# Tuning a minibinder against the cysteine metabolism repressor

The target was the cysteine metabolism repressor from Bacillota.

Target sequence: MQLNITTDYAIRIILALANRDGEVVSSKDISMTMKIPQKYVLKITRSLVAAELIERRSGVYGGFLLAKKPEEISLLEIVKVMEPTMYVNRCLEEDNYCSRDAVDNCSIRKFYTNFQNIIEEKFSEITIKTLIDNK

Starting minibinder sequence: SNRMIRMLKRLVKRVKGMTRDEAEALVDFAERLSHQLDANGMDREADRAMANLLELRKRLYRRGFFDLAERVERVIYQ

Folding the sequences together gives this model.
């Protein structure tokens, strides 16, 4: 499983904002400092605003800032915004779909459930604060 | 427009029951709406539509319409 490039860019955008200690940072500055095409910065910030992870500020000196403290933003939250699913297998989705109709008694599903919990725990343990502090 | 964004929201909630053709028509609508909002510089409206586009992509993926989910991904990020 490989995360989308837009997920990597989203993490970079949030790091750029977190490193600026609550400043309003322009899309051009984010693009330059984090090496993200400005077109992608404009599109990805729209998703991050919709998810309430960042805020938009309008005007000539407008841009973006974090909507939450860095310790309140986990990698899990960012990945869930950017990826259509975080589930390692289709049978774990909220609708409990299984093409074999074996949801309740499938040993493979039990393995995927345990593995999924570990993945989500690891992603939720890493916050933006963790990443900034681990330099 | 606000009316078209509300229609997008309503239709996205119904993706589970759609045929493939209906889902494709919804993606066509989402593409046109997004392009119109961007072309006219309607940033507030584009922001409001974004939550529905993210939900649409998720529901299409859950339905197994992976190609349609990829089209919505391109609407969002291209």
């Amino acid at each position: 499983m490989q995360l989308n490039i837009t997920t990597d860019y989203a993490i970079r955008i949030i790091l750029a904002l977190a490193n600026r200690d609550g400043e309003v940072v322009s899309s051009k500055d984010i693009s330059m400092t984090m090496k993200i095409p400005q077109k992608y910065v404009l599109k990805i910030t729209r998703s991050l605003v919709a998810a309430e992870l960042i805020e938009r500020r309008s005007g000539v000196y407008g841009g973006f800032l974090l909507a939450k403290k860095p310790e309140e933003i986990s990698l899990l939250e960012i990945v869930k915004v950017m990826e259509p699913t975080m589930y390692v297998n289709r049978c774990l989705e909220e609708d409990n779909y299984c093409s074999r109709d074996a949801v309740d008694n499938c040993s493979i599903r039990k393995f995927y459930t345990n593995f999924q919990n570990i993945i989500e725990e690891k992603f939720s343990e890493i916050t933006i604060k963790t990443l900034i502090d681990n330099k | 427009s606000n009316r078209m964004i509300r229609m997008l929201k309503r239709l996205v909630k119904r993706v589970k029951g759609m045929t493939r053709d209906e889902a494709e028509a919804l993606v066509d609508f989402a593409e046109r709406l997004s392009h119109q909002l961007d072309a006219n510089g309607m940033d507030r409206e584009a922001d409001r539509a974004m939550a529905n586009l993210l939900e649409l992509r998720k529901r299409l993926y859950r339905r197994g319409f992976f190609d349609l989910a990829e089209r919505v991904e391109r609407v969002i990020y291209q």

All structures and binding outcomes described here were computed rather than measured.

## Step 1: Leu54 to Gln and Arg57 to Lys

With Leu54 to Gln and Arg57 to Lys in the binder's third helix, predicted affinity decreased relative to the starting design. Leu54 had rested against the target's Ser47, while Arg57 had hydrogen-bonded to the target backbone at Val81 and Met82 and packed against Pro84. The variant could not be placed reliably. Lysine keeps arginine's charge but lacks its broad hydrogen-bonding head, a plausible cost, though either substitution could have been responsible.

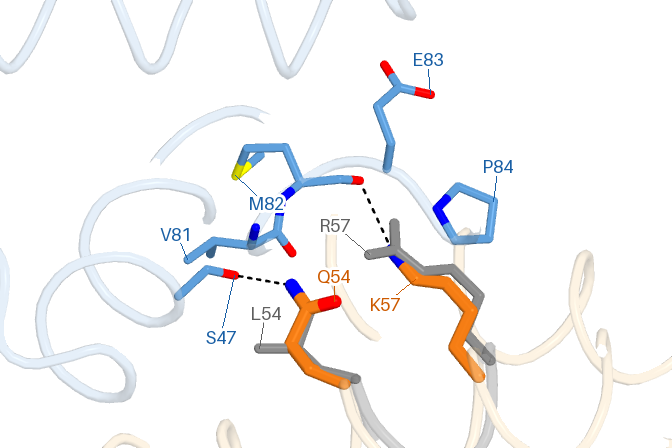
Leu54 to Gln and Arg57 to Lys, with old side chains in gray, new ones in orange, and the target's Ser47 and Val81 through Pro84 in blue. Each close-up shows one of several predicted models, with close polar atoms joined by dashes; the description keeps to bonds found in a majority of the models.

## Step 2: Lys58 to Leu

Lys58 to Leu, also in helix 3, was predicted to underperform the best design so far. The lysine had only grazed the target's Pro84, and no dependable model of the new complex emerged, so the contacts did not explain the loss.

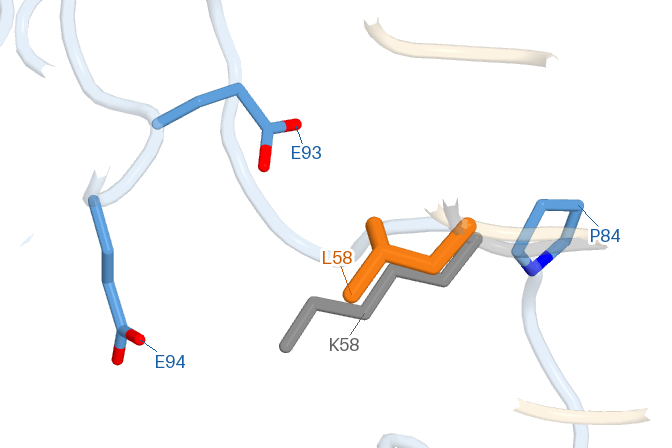
Lys58 to Leu, with the target's Pro84, Glu93 and Glu94.

## Step 3: Asp47 to Leu and Met50 to Asp

Asp47 to Leu with Met50 to Asp probably made a far worse binder, according to the prediction. From helix 3, Asp47 had formed salt bridges with the target's Arg46 and Arg56, and Met50 had lain against the target's Arg46, Ser47 and Ala50. The pair removed one charge and introduced another at a packing position. Their effects could not be separated, and the new binding geometry was uncertain.

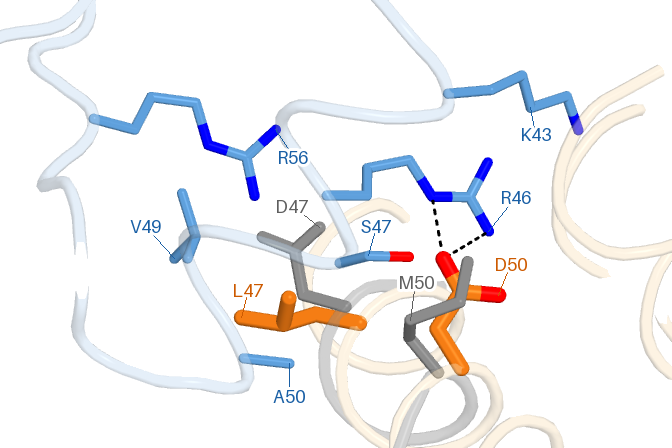
Asp47 to Leu and Met50 to Asp, with the target's Arg46, Ser47, Ala50 and Arg56.

## Step 4: Leu54 to Phe

With Leu54 to Phe on the binder, predicted affinity fell sharply relative to the best design so far. No convincing bound arrangement was found. Both side chains are hydrophobic, which suggested that leucine's spot beside the target's Ser47 did not suit a larger, rigid ring.

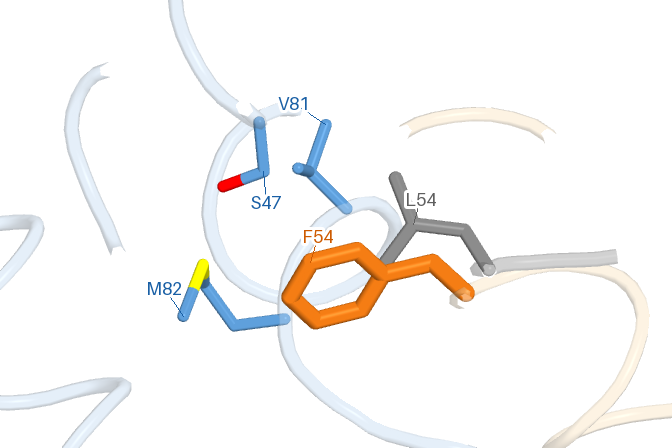
Leu54 to Phe, with the target's Ser47, Val81 and Met82.

## Step 5: Asp47 to Glu

Asp47 to Glu roughly matched the best design so far in predicted binding and was not kept. The longer acid retained the salt bridge to the target's Arg56 and lost the one to Arg46, but packed against both arginines. The position apparently tolerated an extra carbon when the negative charge remained.

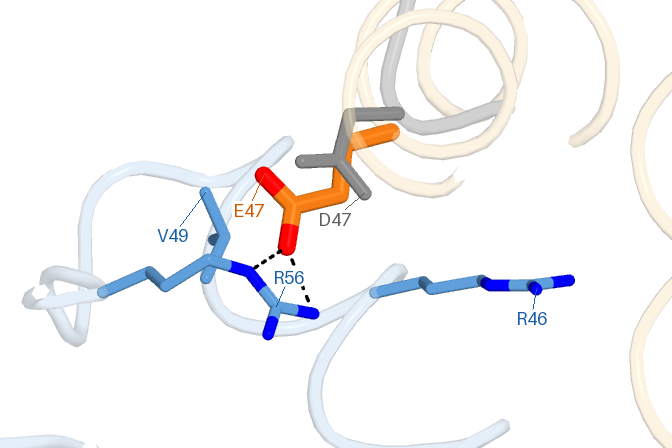
Asp47 to Glu, with the target's Arg46, Val49 and Arg56.

## Step 6: Met50 to Glu

Met50 to Glu was computed to be a much worse binder in all likelihood. Methionine had covered the target's Arg46, Ser47 and Ala50, whereas glutamate's placement was unresolved. An acid near an arginine can look attractive, but stripping water from a charge in a packed site may have cost more than any pairing returned.

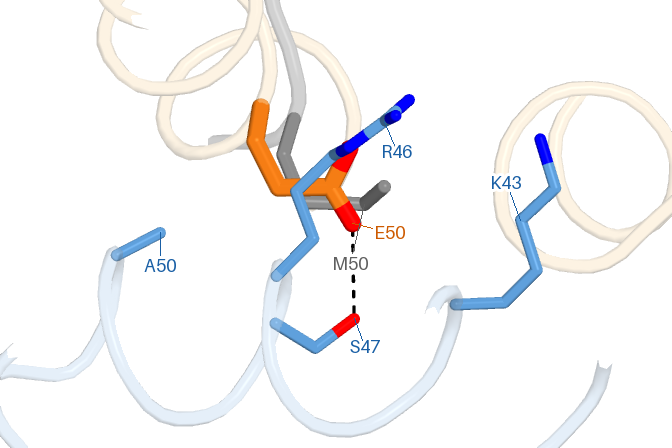
Met50 to Glu, with the target's Lys43, Arg46, Ser47 and Ala50.

## Step 7: Tyr61 to His

With Tyr61 to His in helix 3, predicted affinity increased over the best design so far, and the substitution was carried forward. Tyrosine had leaned on the target's loop residues Pro84 and Thr85, while histidine touched Pro84 alone. The smaller ring may have fitted the loop more comfortably, although no new contact accounted for the gain.

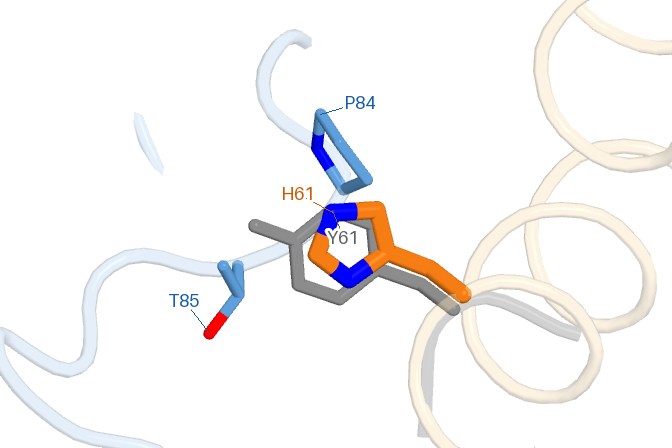
Tyr61 to His, with the target's Pro84 and Thr85.

## Step 8: Ala46 to Ser and Ile76 to Arg

Ala46 to Ser in helix 3, together with Ile76 to Arg in helix 4, was predicted to fall far short of the best design so far. Ala46 had sat against the target's Arg46, and Ile76 had brushed the target's Lys43 and Ser47. A hydroxyl in a snug spot or a positive charge near that lysine could each have hurt, but there was no trustworthy structure to check.

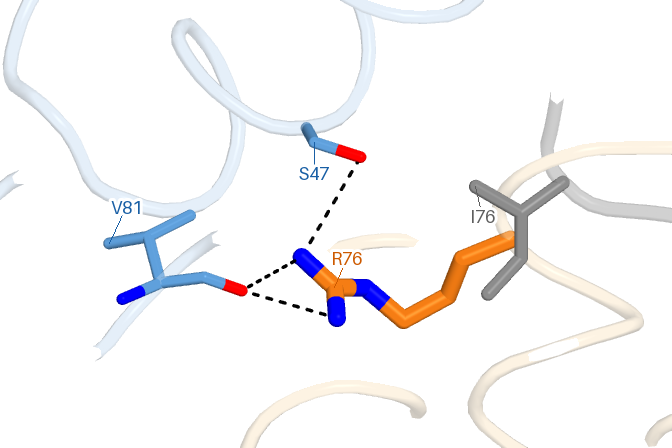
Ile76 to Arg, with the target's Ser47 and Val81.

## Step 9: Asp47 to Phe

The prediction marked Asp47 to Phe as probably a far worse binder. In the best design so far, Asp47 formed a salt bridge with the target's Arg56, which phenylalanine cannot do. The variant found no clear binding position. Since glutamate had been tolerated, the lost charge was a likely cause, perhaps compounded by the ring's bulk.

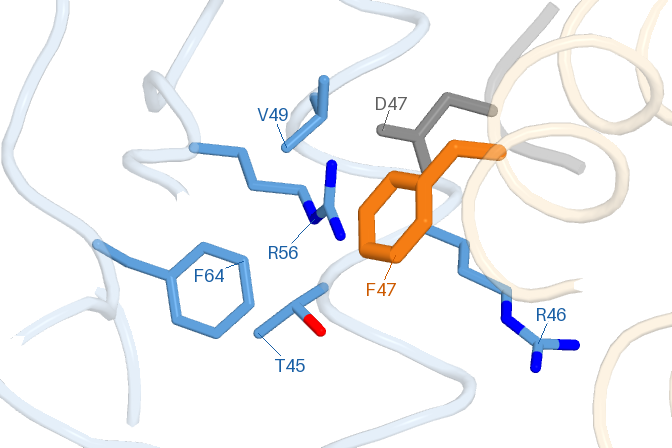
Asp47 to Phe, with the target's Arg46, Val49, Arg56 and Phe64.

## Step 10: Met50 to Ala

With Met50 to Ala on the binder, predicted affinity rose, and the substitution joined His61 in the best design so far. Alanine kept the packing against the target's Arg46 but gave up the target's Ser47 and Ala50. The binder's Asp43 also lost its salt bridge to Arg46. These losses did not explain the improvement, though a small, uncharged side chain may have let the helices settle together more easily.

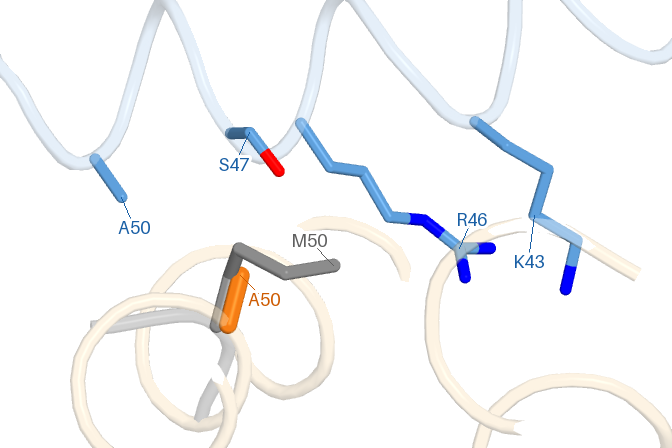
Met50 to Ala, with the target's Lys43, Arg46, Ser47 and Ala50.

## Step 11: Asp47 to Gln and Arg57 to Ile

Asp47 to Gln with Arg57 to Ile underperformed the best design so far by a wide predicted margin. Glutamine lacks the charge that had paired with the target's Arg56, and isoleucine's side chain cannot hydrogen-bond to the target backbone at Val81 and Met82. The complex was too uncertain to interpret, but two polar anchors had presumably gone at once.

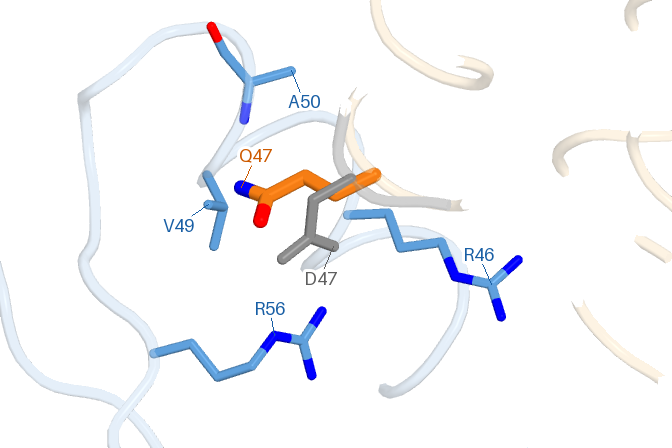
Asp47 to Gln, with the variant laid onto the earlier design's pose beside the target's Arg46, Val49, Ala50 and Arg56.

## Step 12: Asp47 to Met and Arg57 to Ser

Asp47 to Met with Arg57 to Ser probably gave a much weaker binder, by the computed ranking. Methionine offered no charge to the target's Arg56, and serine was likely too short to reach the backbone that Arg57 had held. The binder's orientation was unsettled, and neither substitution could be blamed alone.

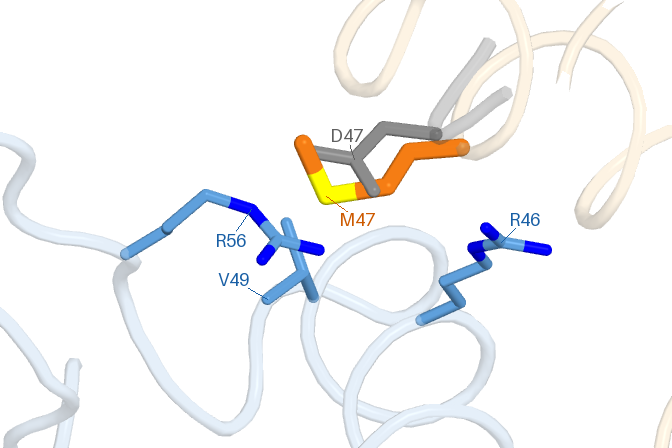
Asp47 to Met, with the variant laid onto the earlier design's pose beside the target's Arg46, Val49 and Arg56.

## Step 13: Ile76 to Asp

With Ile76 to Asp on the binder, predicted affinity decreased relative to the best design so far. The aspartate only skimmed the target's Lys39 and Lys43. The binder's Asp38 lost its salt bridge to Lys43, and its Tyr77 lost packing against the target's Ile44 and a hydrogen bond to Ser47. New bridges from the binder's Asp43 and Asp47 to the target's Arg46 apparently did not compensate, nor did a hydrogen bond from Lys58 to the target's Lys80 backbone.

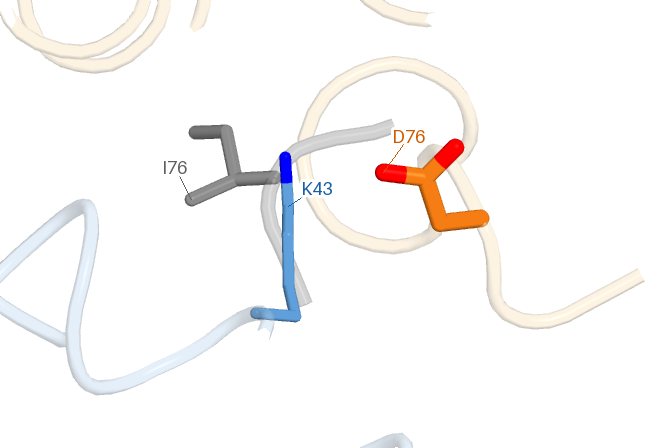
Ile76 to Asp, with the old binder laid onto the new pose beside the target's Lys43.

## Step 14: Asp38 to Gln

Asp38 to Gln, in helix 2, trailed the best design so far in predicted binding. Salt bridges to the target's Lys43 and Arg46 gave way to a hydrogen bond with Lys43. The binder's Asp43 and Asp47 picked up bridges to Arg46, and its His61 reached the target's Thr85, yet this basic patch still seemed to prefer an acid at position 38.

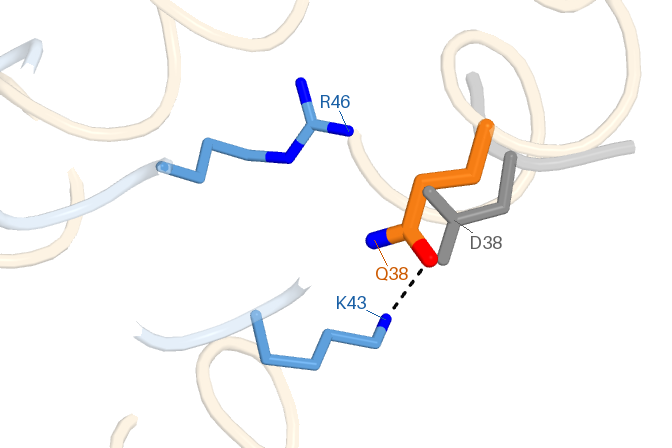
Asp38 to Gln, with the target's Lys43 and Arg46.

## Step 15: Arg57 to Tyr

Arg57 to Tyr was probably a worse binder, as modelled. The ring still packed against the target's Pro84, but the hydrogen bonds to the Val81 and Met82 backbone disappeared, as did the backbone hydrogen bond from the binder's Arg62 to the target's Arg90. The binder's Lys58 gained bonds to the target backbone at Lys80 and Val81, apparently not enough to replace arginine's grip.

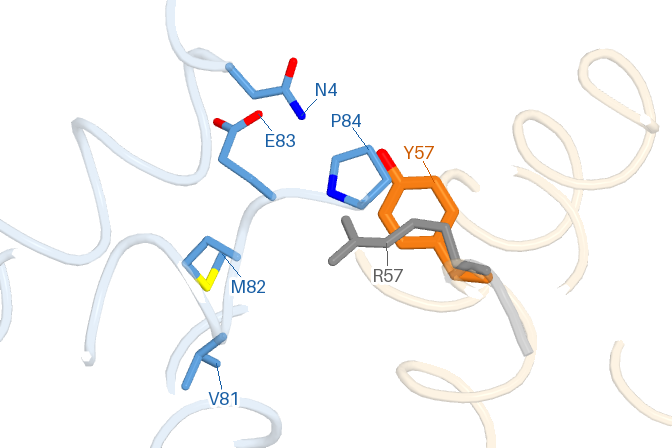
Arg57 to Tyr, with the target's Asn4 and Val81 through Pro84.

## Step 16: Asp47 to Glu and Ile76 to Trp

With Asp47 to Glu and Ile76 to Trp, predicted affinity dropped far below that of the best design so far. Glu47 kept the bridge to the target's Arg56 and packed against Arg46 and Val49. Trp76 hydrogen-bonded to the target's Ser47, while the binder's Tyr77 lost both that bond and its contact with the target's Met82. The binder's Asp43, Glu73 and Val75 gained polar contacts. Glutamate had been neutral in an earlier background, so crowding by tryptophan was the likelier cause, though it was never tested alone.

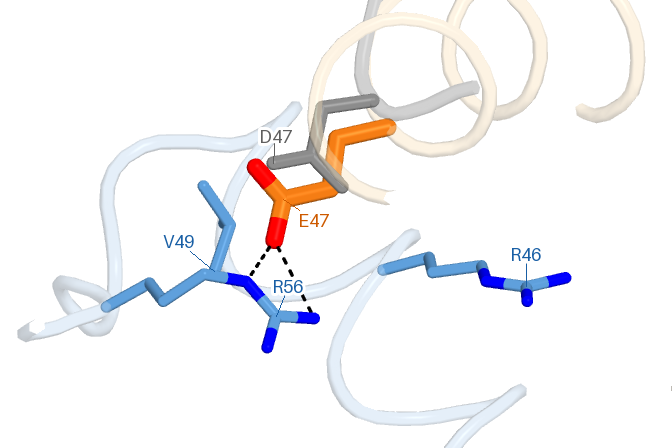
Asp47 to Glu, with the target's Arg46, Val49 and Arg56.

## Step 17: Asp38 to Tyr and Leu54 to His

Asp38 to Tyr with Leu54 to His was predicted to underperform the best design so far badly. The pair removed the acid facing the target's Lys43 and Arg46 and put a polar ring where leucine had met the target's Ser47. No reliable complex resulted. Both positions had been sensitive on their own, so either could have contributed.

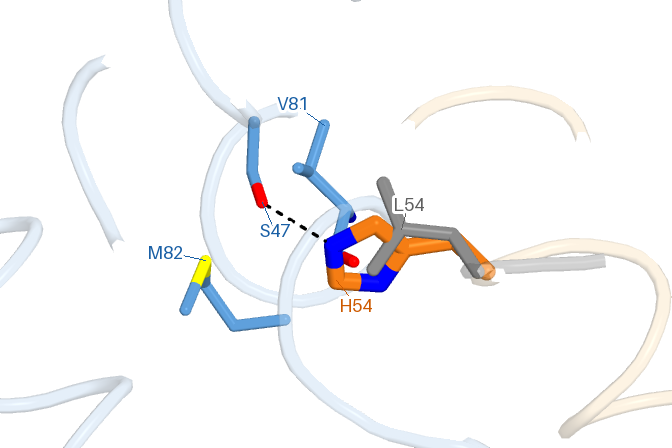
Leu54 to His, with the target's Ser47, Val81 and Met82.

## Step 18: Tyr77 to Ala

Tyr77 to Ala, in helix 4, probably made a better binder according to the prediction, and it was kept. Tyrosine had packed against the target's Thr6, Lys43, Ile44 and Met82 and hydrogen-bonded to Ser47. Alanine touched just the target's Thr6 and Tyr40. However, new hydrogen bonds linked the binder's Ser34 and Val75 backbone to the target's Lys43, and the binder's Glu73 to Thr6. Removing the ring may have let these neighbours approach.

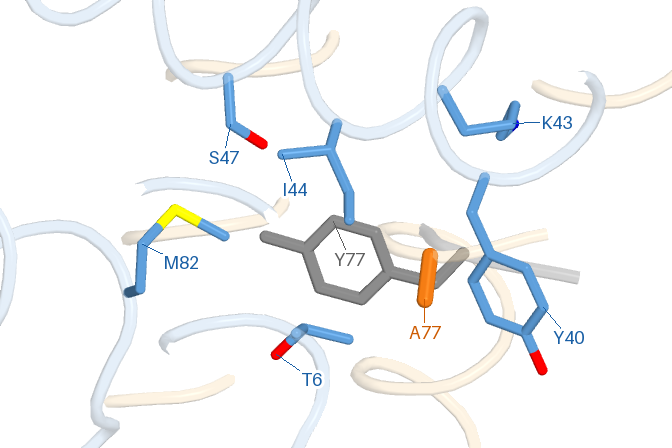
Tyr77 to Ala, with the target's Thr6, Tyr40, Lys43, Ile44, Ser47 and Met82.

## Step 19: Ile76 to Met and Ala77 to Tyr

With Ile76 to Met and Ala77 to Tyr, predicted affinity increased over the best design so far, and both were kept. Met76 made only glancing contact with the target's Lys43 and Ser47. The restored tyrosine recovered its earlier contacts and also reached the target's Tyr40. The binder's Ser34 and Val75 lost their bonds to Lys43, and its Gln78 left Tyr40.

Only Met76 distinguished this design from that of step 10, which it had overtaken. Flexible, unbranched methionine may have helped the neighbouring ring seat itself.

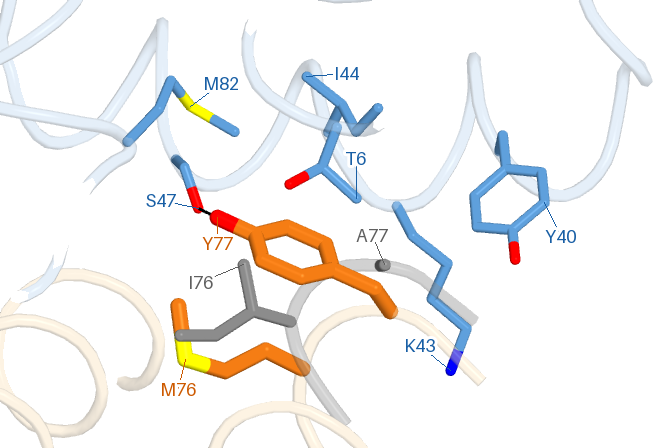
Ile76 to Met and Ala77 to Tyr, with the target's Thr6, Tyr40, Lys43, Ile44, Ser47 and Met82.

## The final design

The design from step 19 was the best overall, carrying Met50 to Ala, Tyr61 to His and Ile76 to Met. It was predicted to bind far better than the start, with a confidently modelled interface.

Final sequence: SNRMIRMLKRLVKRVKGMTRDEAEALVDFAERLSHQLDANGMDREADRAAANLLELRKRLHRRGFFDLAERVERVMYQ

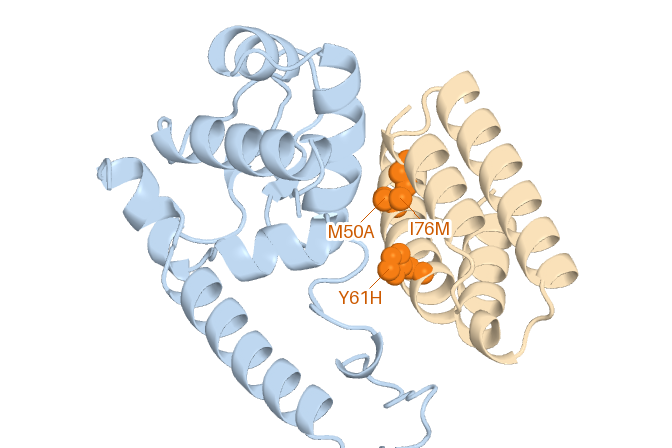
The final complex, with the target in pale blue, the binder in pale orange and the side chains that differ from the start as orange spheres.

## What this target wants from a binder

The predictions favored acids facing the target's basic patch: Asp38 against Lys43 and Arg46, and Asp or Glu at binder position 47 against Arg56. Along helix 3, they favored alanine at 50, leucine at 54, arginine at 57 to hold the target's Val81 and Met82 backbone, lysine over leucine at 58, and histidine at 61 against the target's Pro84. The binder's Ala46 packed against the target's Arg46, and its Arg62 bridged to the target's Glu93 and Glu94, though neither was tested alone.

In helix 4, the preferred combination was Met76 beside Tyr77, whose ring lay among the target's Thr6, Tyr40, Lys43, Ile44 and Met82 and whose hydroxyl could bond to Ser47. That preference depended on context, since alanine did better than tyrosine next to Ile76.

The predictions argued against removing the charge at binder positions 38 or 47, placing an acid at 50 or 76, putting a ring at 54, or replacing Arg57. Arginine and tryptophan at 76 also looked risky, though each was tried only alongside another substitution.